# Substitutions in an antibody Fv against a ladybird MADF protein

Target, a MADF domain-containing protein from Coccinellidae (possibly a single domain of it): MELNGKQVLVLIDLYQERRLLWDSSDSQHKLKNQRHDSLTEIAVSFEVDKNEIERKWKNFTSHFWREKKKEAETKRTWSGADEPYVSKWFAYQPINFLGDKNKPSKTQDSTKRK

Starting Fv, heavy and light variable domains: VH: QVQLQESGAELVRPGASVKLSCKASGYTFTSYSFNWVKQRPGQGLEWIGNINLLLDTLNYNQKFKDKATLTVDKSSNTAYIQLSSPTSEDSAVYYCTRLVRARDYWGQGTTLTVSA VL: DIQLTQSPALMSASPGEKVTMTCSASSSVDNIYWYQQKPRSSPKPWIYLTSKLASGVPARFSGSGSGTSYSLTISSMEAEDAATYYCQQFNSYPKTFGGGTKLELK

Folding the sequences together gives this model.
Amino acid sequence: MELNGKQVLVLIDLYQERRLLWDSSDSQHKLKNQRHDSLTEIAVSFEVDKNEIERKWKNFTSHFWREKKKEAETKRTWSGADEPYVSKWFAYQPINFLGDKNKPSKTQDSTKRK
Amino acid sequence: QVQLQESGAELVRPGASVKLSCKASGYTFTSYSFNWVKQRPGQGLEWIGNINLLLDTLNYNQKFKDKATLTVDKSSNTAYIQLSSPTSEDSAVYYCTRLVRARDYWGQGTTLTVSA
Amino acid sequence: DIQLTQSPALMSASPGEKVTMTCSASSSVDNIYWYQQKPRSSPKPWIYLTSKLASGVPARFSGSGSGTSYSLTISSMEAEDAATYYCQQFNSYPKTFGGGTKLELK
Repeated sequence: MELNGKQVLVLIDLYQERRLLWDSSDSQHKLKNQRHDSLTEIAVSFEVDKNEIERKWKNFTSHFWREKKKEAETKRTWSGADEPYVSKWFAYQPINFLGDKNKPSKTQDSTKRK
Repeated sequence: QVQLQESGAELVRPGASVKLSCKASGYTFTSYSFNWVKQRPGQGLEWIGNINLLLDTLNYNQKFKDKATLTVDKSSNTAYIQLSSPTSEDSAVYYCTRLVRARDYWGQGTTLTVSA
Repeated sequence: DIQLTQSPALMSASPGEKVTMTCSASSSVDNIYWYQQKPRSSPKPWIYLTSKLASGVPARFSGSGSGTSYSLTISSMEAEDAATYYCQQFNSYPKTFGGGTKLELK
């Protein structure tokens, strides 16, 4: 399955909404049935099998952590005058919730609730 | 709430092309595809095809590839199915469905009668 | 194409009986959706993602299964449960329905 940039961002949004899939402090994080159901819900939205979704997400998370490591290393090695590494990956900021333990879920407004 | 309003019942002569519509309304968080389903009297359900707005793809059941043409007007959030050269075998109820957050929603159905 | 075979095609149950119907896929799928249809009505979403009840569906209904074998169960038959039930897969194109199980009140 190949995704364009818009579709990558949609996939990231769907994962972000499902905290149990990415937040190890979530009470459901290790529950296999809950994880299966959440992943299947995402796969249904793309009308593909779950394995394709998981493969794509694994690639995105690997890419994110490589970019995060580069950023952290420039801050640790060069304090002061040097500019830190800034990722040029378009999905880096959208997926950054993986690296921010206390970052809130994507904002909702009242028109989207019951 | 998601609502699907299908066009009214149609009575057509064999060979006269017909176009059915399905207008989606209501508030949705994510809404990615329009699907069409056929049901002949006393028979089961057959998936005709969809437009997947997330993947920008158009998918047909091979059985219907030369019979049905699916389109969407995104500005009015309306899906269409056009049936070419209808025969009595095309007399059926046609449902539109839409997937929202893994739940699907069904229109009320449009009855097509192809008269002799 | 993934073919779905529902069994039995026709069954009867008395009030209070446990009802189980099956949906078998010709190859592995991730989940199955179920629909209830009564005469002169559109199909109603009944069970989604294999085991989750759609809004308004009584708790006596349940869905289960994995791979190629899925089932819908009614723990205690009620008169209003008499209907035709269809299964569907749609994570592999073409999307396909089972042939239906007609459940009648005995």

Binder residues carry H: for heavy or L: for light and are numbered sequentially along each chain. Unprefixed residues belong to the target. All structures and outcomes here come from computation, and no affinity has been measured.

The site includes helical residues Gln7, Val10, Glu17, Thr40, Glu41, Val44, Ser45 and Phe46, along with loop residues Glu47 to Asp49. In the starting model, Glu47 takes hydrogen bonds from H:Ser33, H:Asn50 and L:Tyr93 and forms a salt bridge with L:Lys95. Each step is compared with the reference, the best design so far.

## 1. H:Asn35Glu and H:Asn52Trp

H:Asn35 in CDR-H1 grazes Glu47, and H:Asn52 in CDR-H2 grazes Phe46 and Glu47. With both substitutions applied, predicted binding is greatly reduced, and the reference stands.

The variant cannot be placed reliably on the target. An acid near Glu47 and a bulky indole could each be disruptive, but their effects are not separated.

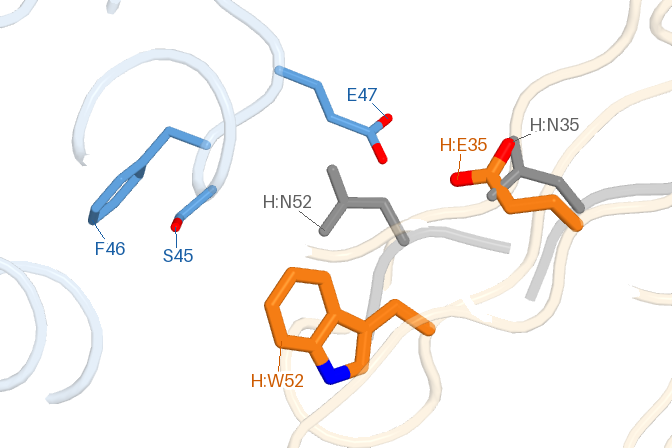
H:Asn35Glu and H:Asn52Trp, laid onto the earlier pose beside Ser45, Phe46 and Glu47, with old side chains gray, new ones orange and target residues blue. Here and below, any dashes link polar atoms that lie close in one sampled model; the description keeps to bonds found in a majority of the models.

## 2. H:Asn52His

The asparagine at the edge of Phe46 and Glu47 now changes alone. The short version for H:Asn52His: much worse predicted binding, so it is dropped.

Again no trustworthy pose emerges. Both replacements tried here carry rings, suggesting that the position has room only for something small.

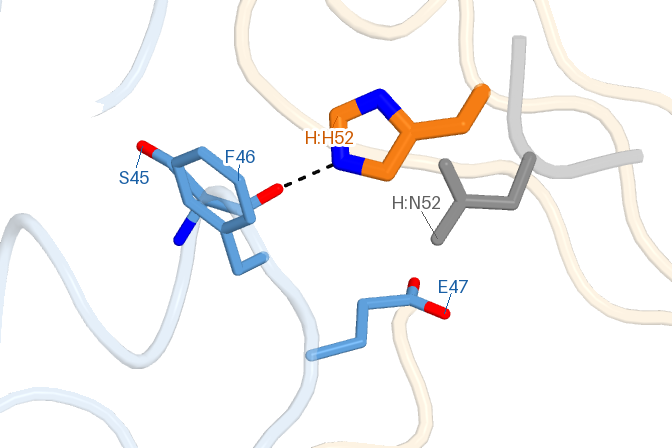
H:Asn52His beside Ser45, Phe46 and Glu47.

## 3. H:Ala102Thr and L:Asn31Ala

H:Ala102 in CDR-H3 rests against Glu41 and Val44, and L:Asn31 in CDR-L1 against Thr40. The pair: a better binder by prediction, and the new reference.

H:Thr102 lies against Glu41, while L:Ala31 only brushes Thr40. Elsewhere, H:Asn52 gains a hydrogen bond to Glu47, L:Lys95 settles against that residue, and the H:Leu55 backbone bonds to Gln7. The Fv may simply seat better, though neither substitution can take the credit alone.

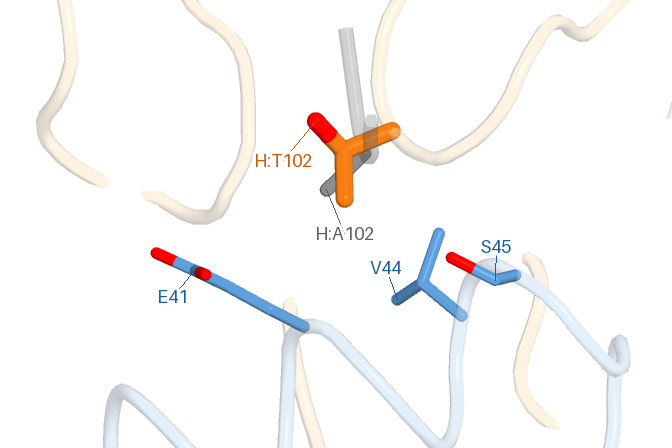
H:Ala102Thr with Glu41, Val44 and Ser45.

## 4. H:Ser31Ile

H:Ser31 in CDR-H1 makes no lasting contact with the target. With H:Ser31Ile applied, binding is predicted to be enhanced, and this becomes the reference.

Isoleucine reaches Val10, Leu14 and Ser45. Its branched hydrocarbon probably covers a largely nonpolar patch that serine leaves open.

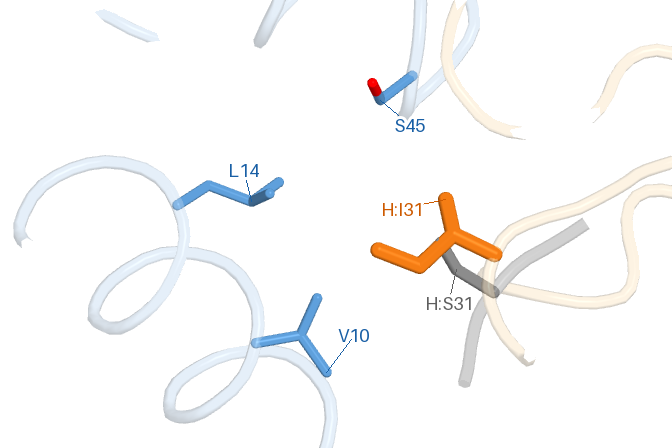
H:Ser31Ile with Val10, Leu14 and Ser45.

## 5. L:Asn91Tyr

L:Asn91 in CDR-L3 lies against Asp49, and their backbones share a hydrogen bond. The short version for L:Asn91Tyr: far weaker modelled binding, and no change of reference.

Tyrosine still touches and hydrogen-bonds Asp49, but the backbone pairing disappears. So do the bonds from H:Asn52 to the Phe46 backbone and from H:Leu55 to Gln7. Accommodating the ring may strain the heavy chain's fit.

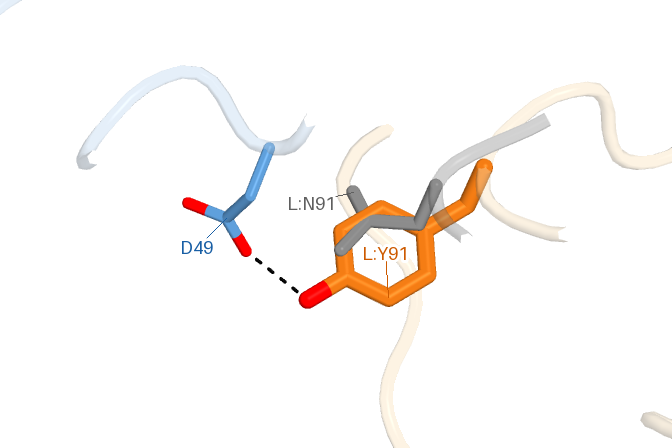
L:Asn91Tyr with Asp49.

## 6. L:Ala31Lys

L:Ala31 has only a glancing contact with Thr40. L:Ala31Lys: a much worse binder in the model, and not retained.

Lysine forms a salt bridge with Asp37, but the pose moves. H:Ile31 leaves Val10 and Ser45, and H:Leu55 loses its bond to Gln7. The peripheral charge pair seems to cost more than it provides.

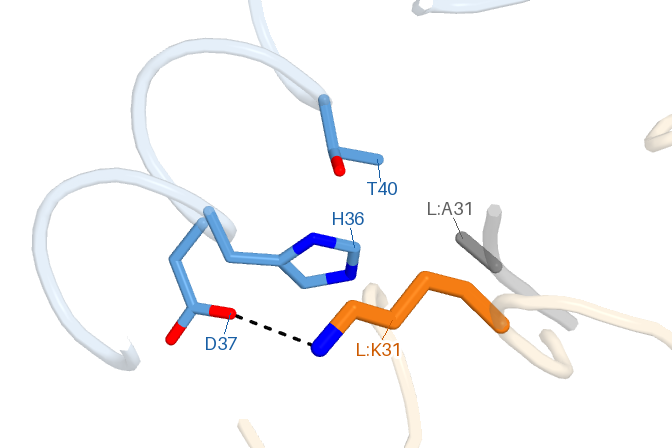
L:Ala31Lys with His36, Asp37 and Thr40.

## 7. L:Lys95Tyr

L:Lys95 in CDR-L3 lies along Glu47 and forms a salt bridge with it. With L:Lys95Tyr applied, predicted binding falls sharply, so lysine stays.

Tyrosine merely skims Val44 and Glu47. The Fv repositions, and both H:Ser33 and H:Asn50 lose their bonds to Glu47. A neutral ring in place of a flexible cation probably upsets the whole cluster around this carboxylate.

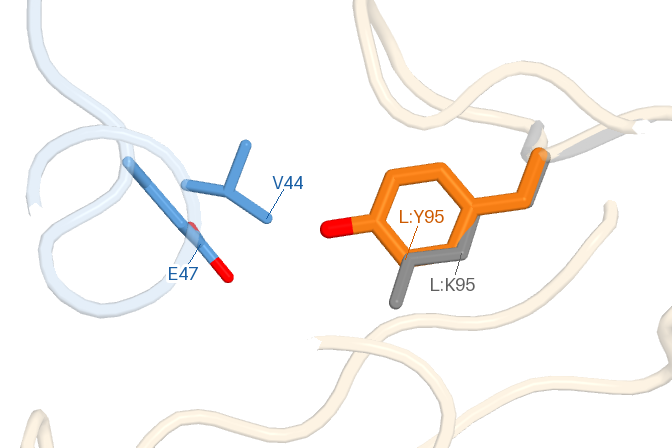
L:Lys95Tyr with Val44 and Glu47, the old binder laid onto the new pose.

## 8. H:Thr102Met

In the current reference, H:Thr102 touches Val44 as well as Glu41. The short version for H:Thr102Met: worse predicted binding, and threonine is kept.

Methionine contacts Glu41 but not Val44. Its long, flexible chain may fit against this helix less neatly than a compact one.

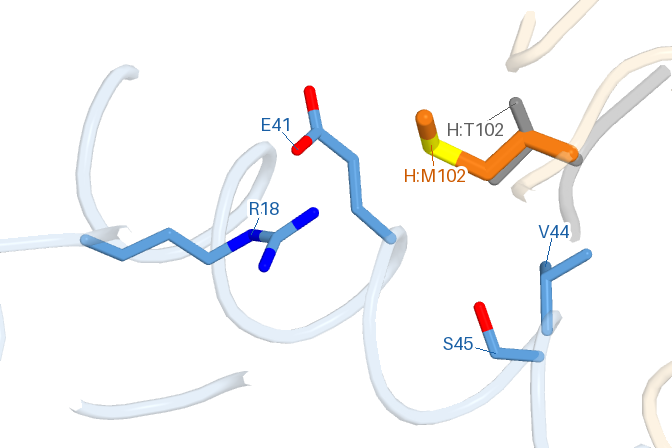
H:Thr102Met with Arg18, Glu41, Val44 and Ser45.

## 9. L:Phe90Arg

L:Phe90 in CDR-L3 makes only light contact with Val44, Glu47 and Val48. L:Phe90Arg: a far poorer binder by computation, and discarded.

Arginine grazes Val44 and finds no salt bridge. L:Asn91 loses its backbone bond to Asp49, and H:Asn52 its bond to the Phe46 backbone. Phenylalanine may support the loop's shape, and a charge would be poorly suited to its valine neighbours.

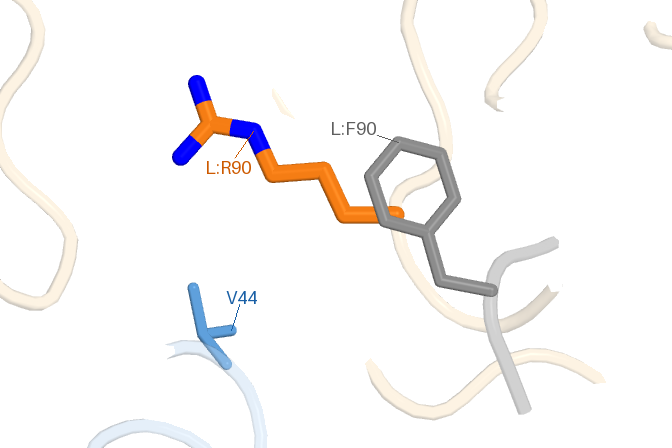
L:Phe90Arg with Val44.

## 10. H:Leu55Gly

H:Leu55 in CDR-H2 leans on Phe46 and bonds to Gln7 through its backbone. With H:Leu55Gly applied, modelled binding is reduced, and the reference holds.

Glycine has no persistent target contact, and neighbouring H:Leu54 also loses its backbone bond to Gln7. New light-chain contacts with Val44 and Val48 apparently cannot offset the lost nonpolar cover and a probably looser loop.

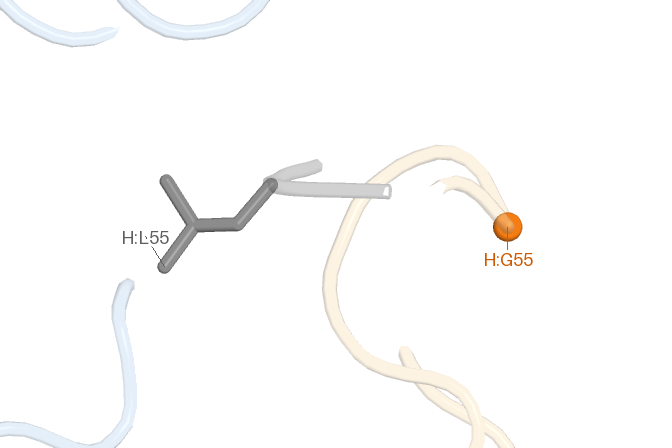
H:Leu55Gly, the old binder laid onto the new pose, with no target residue near enough to draw.

## 11. H:Leu55Val and L:Asp30Trp

H:Leu55 contacts Phe46 and Gln7, while L:Asp30 in CDR-L1 touches Lys50 and hydrogen-bonds its backbone. The short version for this pair: much weaker predicted binding, so neither is kept.

Valine retains Phe46 but not the Gln7 bond. Tryptophan gives up Lys50 for Thr40, Val44 and Asp49, and H:Ile31 comes away from Val10 and Ser45. The added bulk may displace the heavy chain, but either substitution could be responsible.

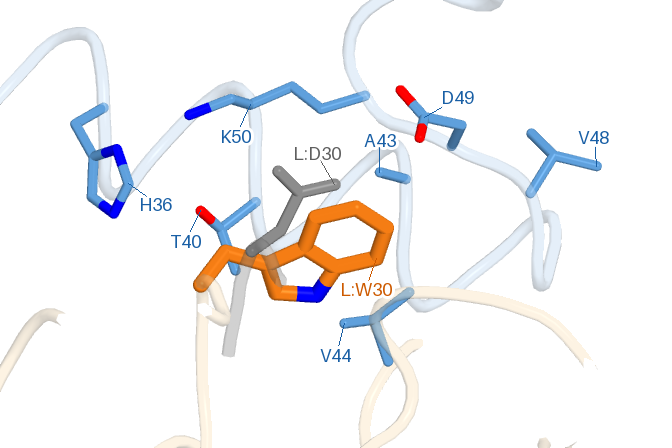
L:Asp30Trp with His36, Thr40, Ala43, Val44, Val48, Asp49 and Lys50.

## 12. L:Asn91Ser and L:Tyr93Phe

In CDR-L3, L:Asn91 pairs with the Asp49 backbone and L:Tyr93 hydrogen-bonds Glu47. The two together: essentially no change in predicted binding, and the reference remains.

Serine disengages from the target, phenylalanine only brushes Glu47, and L:Asp30 loses its Lys50 bond, while H:Leu55 gains contact with Gln7. The lost bonds appear dispensable in this combination. That hints that the trouble in step 5 is bulk more than the missing backbone bond.

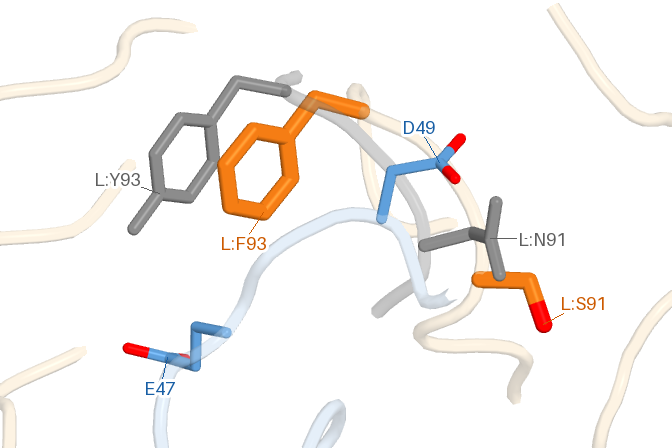
L:Asn91Ser and L:Tyr93Phe with Glu47 and Asp49.

## 13. H:Leu55Lys

The starting point is again leucine against Phe46, with its backbone bonded to Gln7. With H:Leu55Lys applied, computed binding drops steeply, and leucine stays.

Lysine still touches Phe46, but the Gln7 bond goes and the Fv slides. CDR-H1 and CDR-H2 form new bonds to Ser45, while H:Ser33 and H:Asn50 release Glu47. Every replacement tried here loses the Gln7 bond, so leucine's size and nonpolar character probably help position the loop.

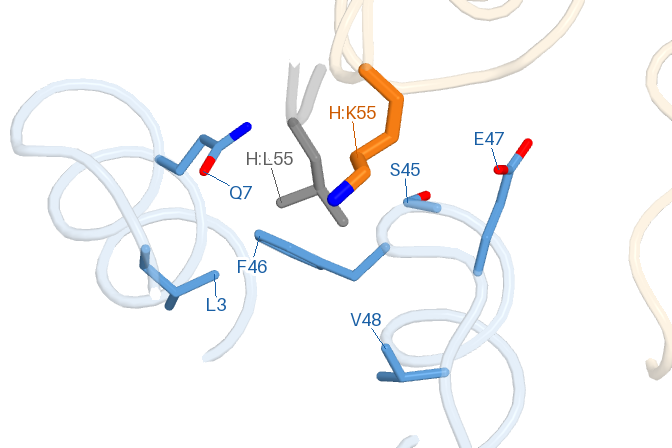
H:Leu55Lys with Leu3, Gln7, Ser45, Phe46, Glu47 and Val48.

## 14. H:Asp104Val

H:Asp104 in CDR-H3 has no stable contact with the target. The short version for H:Asp104Val: better predicted binding, and it is carried into the reference.

Valine does not engage the target either. H:Leu99 gains contact with Val44 and L:Asp30 with Thr40. However, H:Thr102 leaves Val44, H:Asn52 loses its Phe46 backbone bond, and L:Lys95 loses its Glu47 salt bridge. These contacts do not explain the gain. Altered loop shape or less negative charge facing an acidic site might contribute.

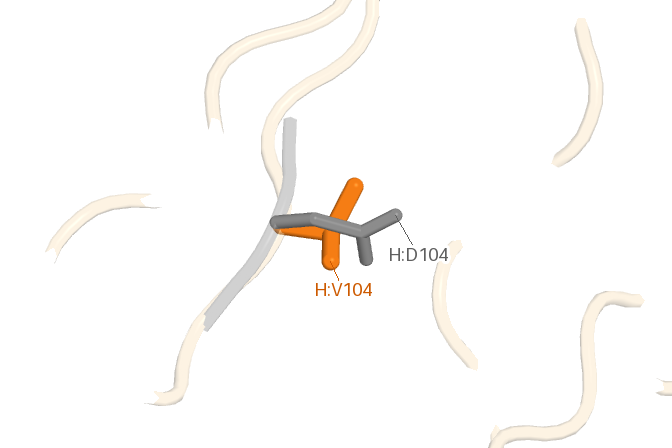
H:Asp104Val, with no target residue near enough to draw.

## 15. H:Leu99Tyr and L:Tyr93Gln

H:Leu99 in CDR-H3 sits against Val44 and Glu47, and L:Tyr93 both touches and hydrogen-bonds Glu47. This pair: a much worse predicted binder, and not adopted.

H:Tyr99 only skims Val44. L:Gln93 keeps the hydrogen bond without the close packing, and L:Asp30 leaves Thr40. Poorer packing around Val44 and Glu47 is a plausible cause, though it cannot be assigned to one substitution.

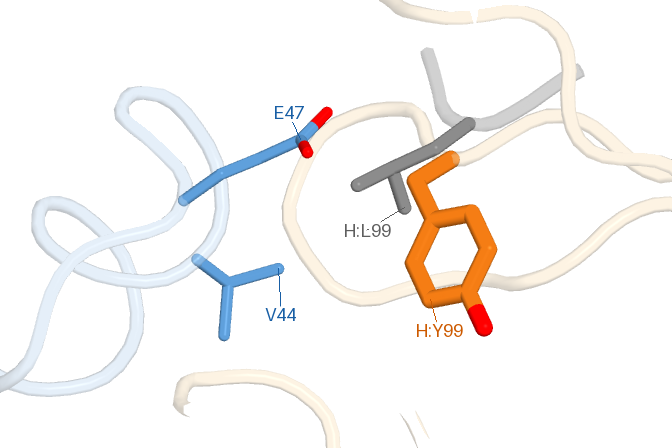
H:Leu99Tyr with Val44 and Glu47.

## The final design

The best design is that of step 14, carrying H:Ser31Ile, H:Ala102Thr, H:Asp104Val and L:Asn31Ala. Its interface is modelled with confidence, and its predicted binding is far better than the starting Fv's.

Final sequence: VH: QVQLQESGAELVRPGASVKLSCKASGYTFTIYSFNWVKQRPGQGLEWIGNINLLLDTLNYNQKFKDKATLTVDKSSNTAYIQLSSPTSEDSAVYYCTRLVRTRVYWGQGTTLTVSA VL: DIQLTQSPALMSASPGEKVTMTCSASSSVDAIYWYQQKPRSSPKPWIYLTSKLASGVPARFSGSGSGTSYSLTISSMEAEDAATYYCQQFNSYPKTFGGGTKLELK

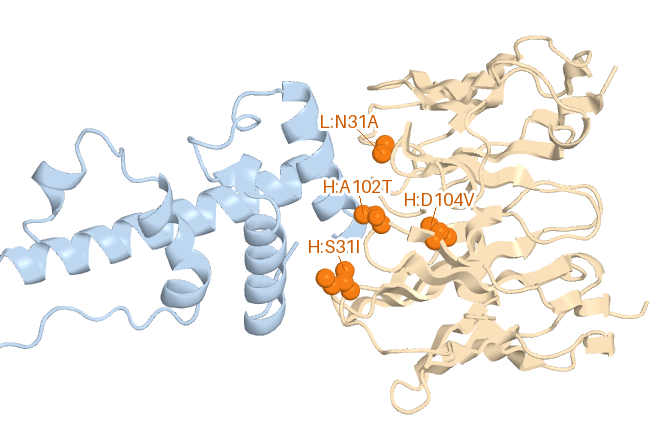
The final complex, with the target pale blue, the binder pale orange and the side chains that differ from the start as orange spheres.

## What this target wants

The predictions favor a polar cluster around Glu47, with small hydrogen-bonding side chains at H:Ser33, H:Asn50 and H:Asn52. L:Lys95 completes it, finally bonding to the Glu47 backbone, while the hydroxyl of L:Tyr93 appears less essential.

Around this cluster they favor aliphatic side chains: H:Ile31 on Val10 and Leu14, H:Leu54 and H:Leu55 on Phe46 with their backbones bonded to Gln7, and H:Leu99 on Val44. Compact threonine suits H:102 beside Glu41, and valine is preferred to aspartate at H:104. The salt bridge from H:Arg101 to Glu17 is present at both start and finish but is untested.

The predictions disfavor rings at H:52, L:91 and L:95, positive charges at H:55, L:31 and L:90, glycine at H:55 and methionine at H:102. A new contact appears to be of little value if it displaces the heavy chain from Glu47, Gln7 or the Val10 patch.